# Substitutions in a minibinder against an invasion-associated locus B protein

The target is an invasion-associated locus B family protein from Hyphomicrobiales.

Target sequence: MSHIDRYIIAFFVFLFVMSTAYADNHDNKPSWDKICETKDVNTICQISFGQNMDYGDQTVWYSRVGVVELNGEQKKLFIHAPLGVKIQSGVLYQIDDNQTNSMPYNACYNVQGCQGLLEIDDTVIQQLKDGNVIKMRFISVNGKAIDASVSLMGFTKAYNK

Starting binder: SEEIEKLRKDFAEAVKKVKSKKAKKVAKLVARLTIVAIDGDDEEDFKEIKRLMSQIRKDMKKLSNKEKAEVVNFAKTAIQLV

The predicted pose of the binder on its target:
Amino acid sequence: MSHIDRYIIAFFVFLFVMSTAYADNHDNKPSWDKICETKDVNTICQISFGQNMDYGDQTVWYSRVGVVELNGEQKKLFIHAPLGVKIQSGVLYQIDDNQTNSMPYNACYNVQGCQGLLEIDDTVIQQLKDGNVIKMRFISVNGKAIDASVSLMGFTKAYNK
Amino acid sequence: SEEIEKLRKDFAEAVKKVKSKKAKKVAKLVARLTIVAIDGDDEEDFKEIKRLMSQIRKDMKKLSNKEKAEVVNFAKTAIQLV
Repeated sequence: MSHIDRYIIAFFVFLFVMSTAYADNHDNKPSWDKICETKDVNTICQISFGQNMDYGDQTVWYSRVGVVELNGEQKKLFIHAPLGVKIQSGVLYQIDDNQTNSMPYNACYNVQGCQGLLEIDDTVIQQLKDGNVIKMRFISVNGKAIDASVSLMGFTKAYNK
Repeated sequence: SEEIEKLRKDFAEAVKKVKSKKAKKVAKLVARLTIVAIDGDDEEDFKEIKRLMSQIRKDMKKLSNKEKAEVVNFAKTAIQLV
């Protein structure tokens, strides 16, 4: 396993720990923002639709959809599903009227549900930059579709931050 | 492997710097989770990851806000050590 993969894994463990510490703090409107962490020569950034949550003397960014970038090169789209999804179905996403794409679930967390994760290229980044909405479809354990959408307004500004 | 054993040692040293006894217990679970997530590749390892995440969630609820911050800071330190 490469050093970059170890760093990405540790970053997601950190996000999990933060979510368990600060799960109940909601007081503002979500927006696109970029949050980065640097170790030595490696920088991992999350460009995501979320909001700050305050827990005492700490502020935590909470998000369910976004892009993770390592050193501006390795790019992955993530989507956190609601609880009770059928894992074999994965997540469908569509940016505006572009082709609908399938995303497998990477990991599932008891309280937060399952996370979809997919390596993406610059074509998808450009669709996010040019687009107005990303639509997401989850399949529940009962076989019913659950649809969600997020505005892409502000994605380009956050991505270039 | 030698790289994983070095990582275990580095995490153990970082855990010593965690002040609260209850936060230290959770930091040890976070260290173990990080190691299994990096090193594991089979179904037993995925079961262990799930168990550790559930236990961390339960034990974090018992912590004060200051103790939660100590565990979060440990998890941030772990990024720097891998």

All structures and effects described here come from computation, not from experiment.

## What do Ala37 to Ile, Ala69 to His and Gln80 to Trp do?

Prediction: Modelled binding is about the same as for the template, the best design so far, here the starting binder. Ile37 packs against target Ile9 and Tyr109, His69 hydrogen-bonds to target Tyr22, and Trp80 meets a target patch including Lys39 and Ile44. The old residues make little contact, yet the additions bring no net benefit.

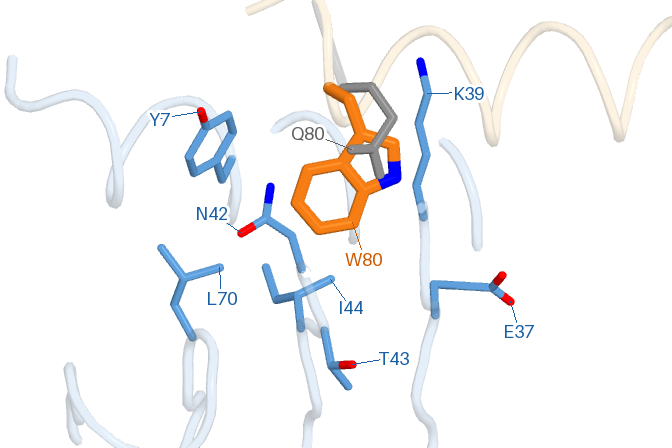
Gln80 to Trp near target Lys39 and Ile44, with the old side chain gray, the new one orange and target residues blue. Only one of the repeated predictions is pictured each time, with dashes for its possible hydrogen bonds; the discussion ignores those that don't recur across predictions.

## What about Ala69 to Trp, Val71 to Arg and Lys76 to Arg?

Prediction: This mutant is predicted to bind far worse. In the template, Val71 grazes target Val17 and Lys76 rests against target Phe14. A charged Arg71 may suit that nonpolar surface poorly, but the mutant cannot be placed reliably, so the cause is uncertain.

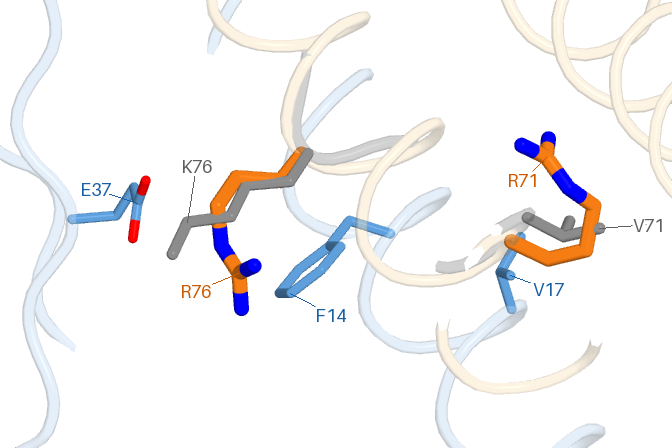
Lys76 to Arg and Val71 to Arg, overlaid on the template's pose near target Phe14, Val17 and Glu37.

## How do Glu3 to Asp, Arg57 to Gln and Gln80 to Glu fare?

Prediction: Predicted affinity is essentially unchanged. The shorter Asp3 keeps the salt bridge to target Arg6, and Gln57 touches target Thr20 as arginine does. Binder position 80 still has no steady partner.

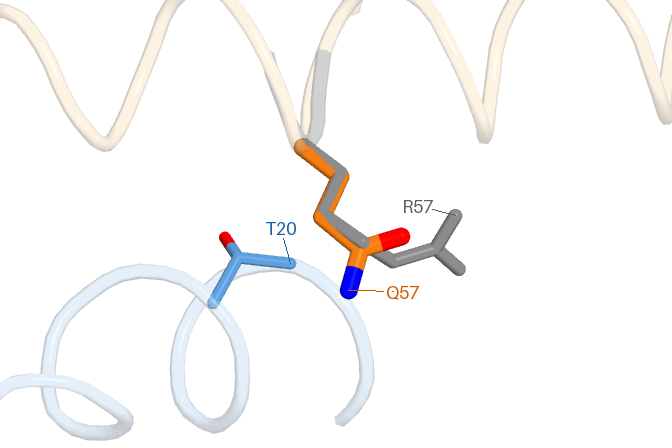
Arg57 to Gln beside target Thr20.

## What happens with Glu3 to Gln and Ser54 to Gln?

Prediction: The modelled interaction holds steady. Gln3 replaces the salt bridge to target Arg6 with a hydrogen bond, suggesting that a neutral polar partner suffices. Binder position 54 makes no lasting contact either way.

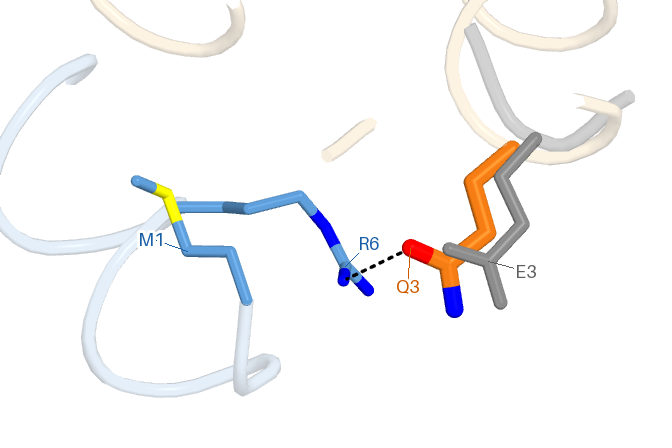
Glu3 to Gln near target Met1 and Arg6.

## What does Thr34 to Glu do?

Prediction: The mutant is predicted to bind about as well as the template. Thr34 touches target Ala10, and the longer glutamate also reaches target Val13. The extra packing may be offset by placing a charge beside nonpolar residues.

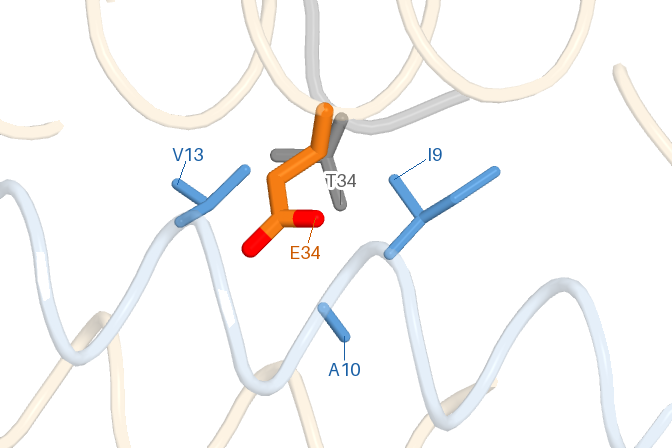
Thr34 to Glu beside target Ile9, Ala10 and Val13.

## What about Met53 to Tyr, Ala75 to Trp and Gln80 to Tyr?

Prediction: Together they give a predicted loss. The template's Met53 lies against target Phe16, and its small Ala75 against target Phe14 and Val17. Large rings could crowd this helix face, though there is no dependable pose to confirm it.

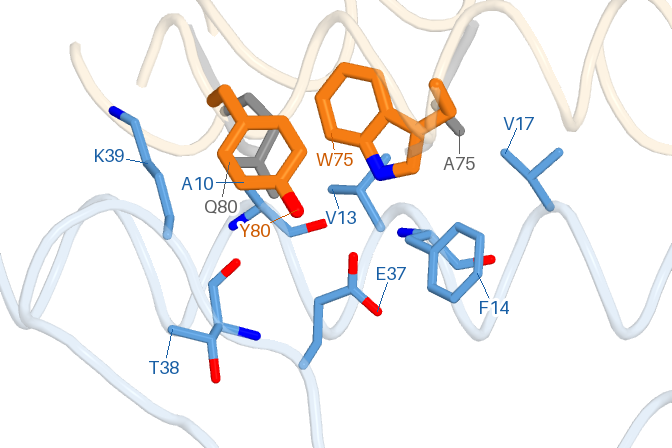
Ala75 to Trp and Gln80 to Tyr, overlaid on the template's pose near target Phe14, Val17 and Lys39.

## How do Ile56 to Leu, Ala75 to Gln and Gln80 to Met fare?

Prediction: Predicted affinity is lower. The mutant's placement is uncertain, leaving the fate of Ile56's contact with target Phe16 unknown. Like the previous mutant, it enlarges binder Ala75, hinting that space there is tight, although neither isolates that substitution.

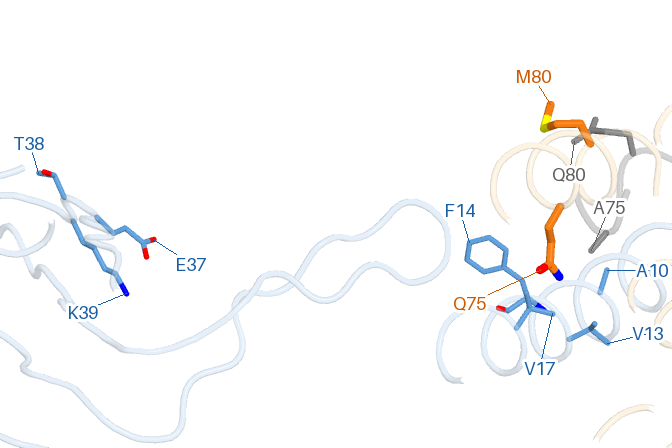
Ala75 to Gln and Gln80 to Met near target Phe14, Val17 and Lys39.

## What follows from Ser54 to His, Met60 to Leu and Gln80 to Asp?

Prediction: Little changes in predicted binding. Leu60 keeps methionine's contact with target Thr20 but loses target Ala21. Asp80 gains a backbone hydrogen bond with target Lys39, perhaps compensating, while binder His54 finds no steady partner.

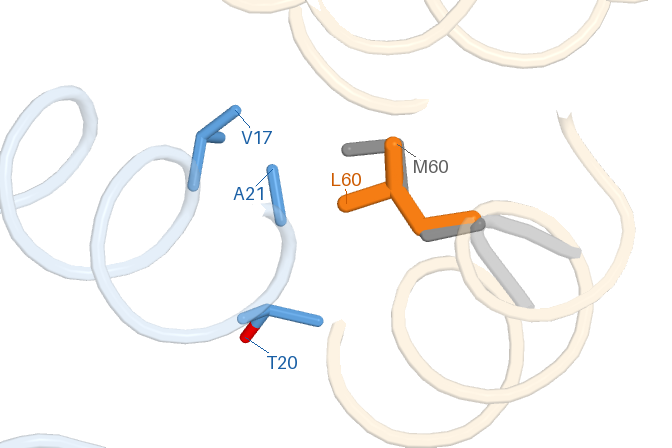
Met60 to Leu near target Val17, Thr20 and Ala21.

## What does Ala69 to Asp do?

Prediction: This substitution is predicted to boost binding, and the mutant becomes the template. Alanine makes no steady contact, whereas aspartate hydrogen-bonds to target Tyr22, whose hydroxyl is a natural donor for a carboxylate. New packing elsewhere may also help: binder Phe46 meets target Cys108, and binder Met53 meets target Asn110 and Val111.

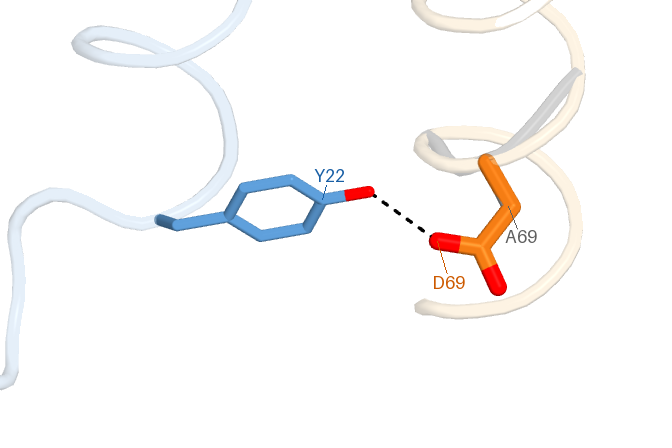
Ala69 to Asp beside target Tyr22.

## What happens with Met53 to Lys, Lys76 to Phe and Ile79 to Met?

Prediction: The modelled interaction gets stronger, and all three substitutions carry forward. Phe76 gives up lysine's salt bridge to target Glu37, keeps target Phe14 and reaches the target's strand residues Met53, Tyr55 and Tyr62. This largely hydrophobic cluster plausibly suits a ring better than a charge.

Met79 adds target Tyr7, while binder Lys53 retains only target Phe16. The binder also shifts, bringing its Asn65 into a backbone hydrogen bond with target His26. No single substitution can claim the credit.

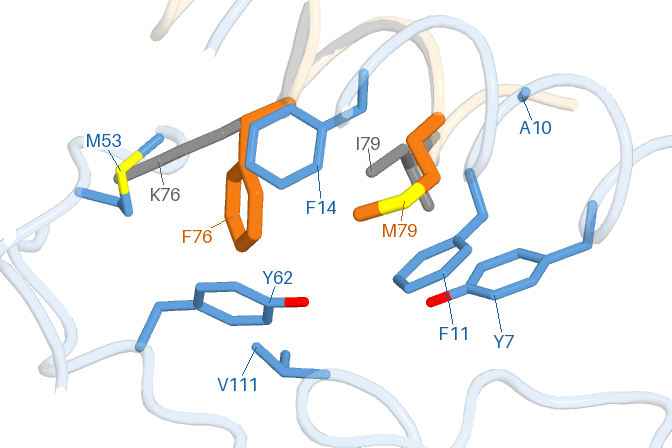
Lys76 to Phe and Ile79 to Met among target Tyr7, Phe14, Met53 and Tyr62.

## What about Lys6 to Glu, Ala37 to Leu and Thr77 to Val?

Prediction: The result is a predicted gain, making this the new template. Leu37 packs against target Ile9, which alanine only brushes, so better hydrophobic contact is a possible reason. Binder Glu6 has no steady contact, and Val77, like threonine, merely grazes target Asp54. Some contacts disappear, including Asp69's hydrogen bond to target Tyr22.

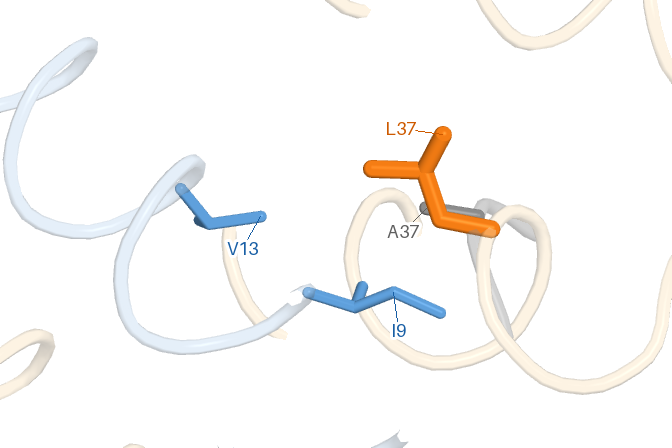
Ala37 to Leu near target Ile9 and Val13.

## How does Ile56 to Trp fare?

Prediction: It is predicted to diminish binding. Tryptophan keeps target Phe16, adds target Val17 and hydrogen-bonds to target Thr20. However, binder Leu33, Lys53 and Arg57 all lose their hold on Phe16. The bulky ring seems to gain contacts at its neighbors' expense.

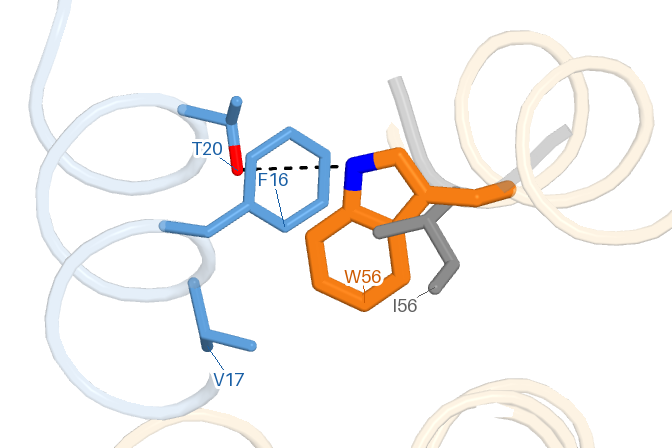
Ile56 to Trp beside target Phe16, Val17 and Thr20.

## What do Val30 to Ile and Thr34 to Glu do?

Prediction: Predicted affinity is much lower. Ile30 touches target Val17 as valine does, and Glu34 packs against target Ala10 and Val13, where threonine now makes only glancing contact with the helix. These contacts do not explain the drop. Glu34 alone is neutral in the starting binder, so the cause could be Ile30, the pairing or the changed template.

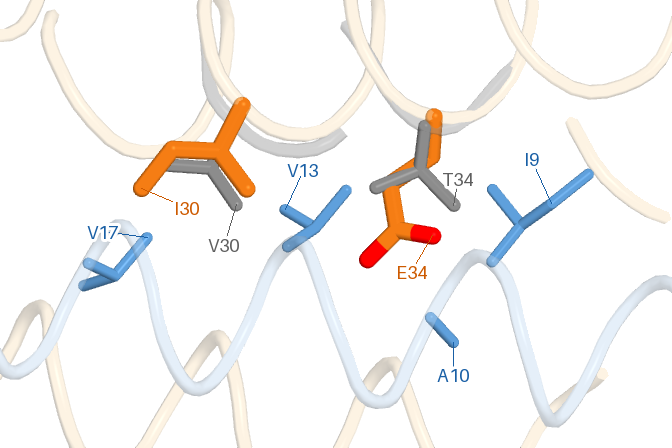
Val30 to Ile and Thr34 to Glu near target Ala10, Val13 and Val17.

## What follows from Ser64 to Thr and Gln80 to Ile?

Prediction: This mutant is predicted to bind better and takes over as the template. Ile80 keeps glutamine's contact with target Tyr55 and adds target Val111, a natural match for a branched nonpolar side chain. Binder loop position 64 has no steady contact before or after, so Ile80 is the likelier contributor, though it is not tested alone.

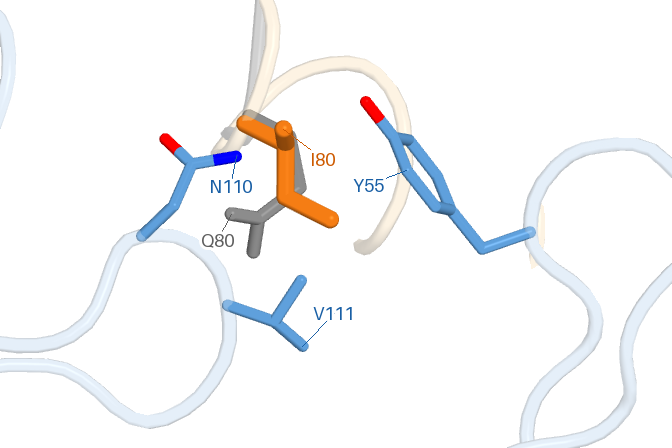
Gln80 to Ile near target Tyr55, Asn110 and Val111.

## What happens with Phe76 to Lys and Ile80 to Gln?

Prediction: Restoring these starting residues gives a large predicted loss. Lys76 regains its salt bridge to target Glu37, and Gln80 makes a backbone hydrogen bond with target Lys39. But the pair abandons target Met53, Tyr55, Val60, Tyr62 and Val111, and the shifted binder loses its hydrogen bonds to target His26. The new polar contacts appear to be a poor substitute.

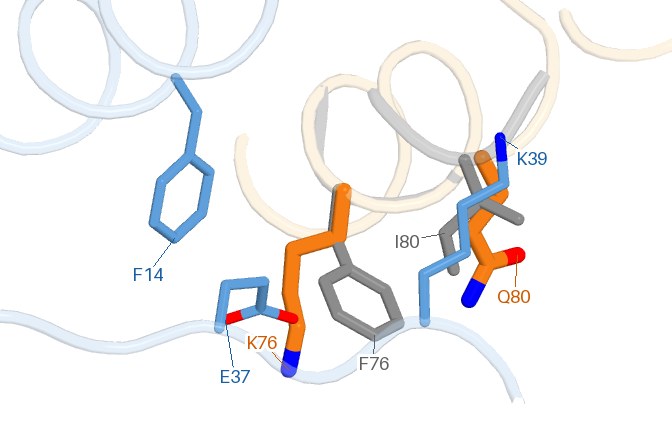
Phe76 to Lys and Ile80 to Gln near target Phe14, Glu37 and Lys39.

## What does Asn73 to His do?

Prediction: The modelled interaction gets far weaker. Asn73 hydrogen-bonds to the backbone of target Asp54, whereas histidine leans on target Tyr55 instead. Binder Asn65 and Asp69 also lose their bonds to target His26, although Asp69 regains target Tyr22. The compact amide may help hold this binder helix in position.

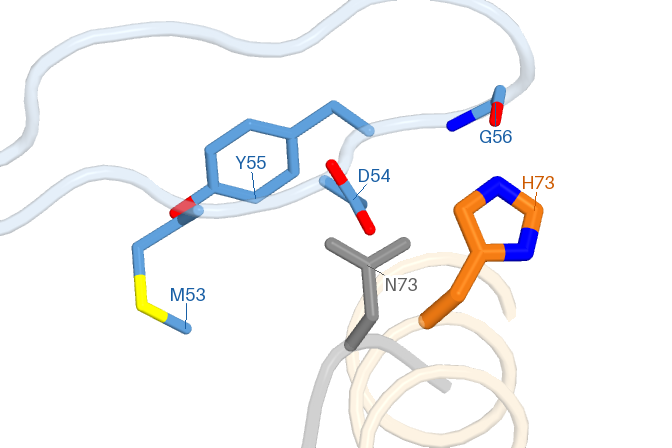
Asn73 to His beside target Asp54 and Tyr55.

## The resulting design

The best design is the template established by Ser64 to Thr and Gln80 to Ile. It also carries Glu6, Leu37, Lys53, Asp69, Phe76, Val77 and Met79. Its interface is modelled with confidence, and it is predicted to bind far better than the starting binder.

Final binder: SEEIEELRKDFAEAVKKVKSKKAKKVAKLVARLTIVLIDGDDEEDFKEIKRLKSQIRKDMKKLTNKEKDEVVNFAFVAMILV

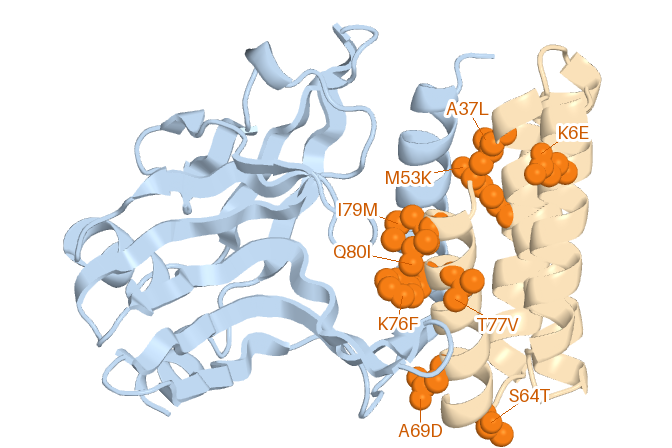
The final complex, with the target pale blue, the binder pale orange and side chains that differ from the start as orange spheres.

## What this target wants from a binder

The predictions favor a hydrophobic face on the binder's fourth helix that spans the target's helix and strands. Phe76 and Met79 each touch target Phe14 and Tyr62, while Ile80 covers target Tyr55 and Val111. Along the target helix, binder Val30, Leu33, Leu37, Ile38, Ile56, Met60 and the small Ala75 supply further nonpolar packing.

The favored polar contacts are binder Asn73 with the backbone of target Asp54, and binder Asn65 and Asp69 with target His26. Binder position 3 accepts either an acid or an amide opposite target Arg6.

On the binder, the predictions argue against histidine at 73, tryptophan at 56, Lys76 together with Gln80, and Ile30 together with Glu34. Larger residues at 75 and arginine at 71 also look risky, though that evidence comes only from combined substitutions with uncertain poses.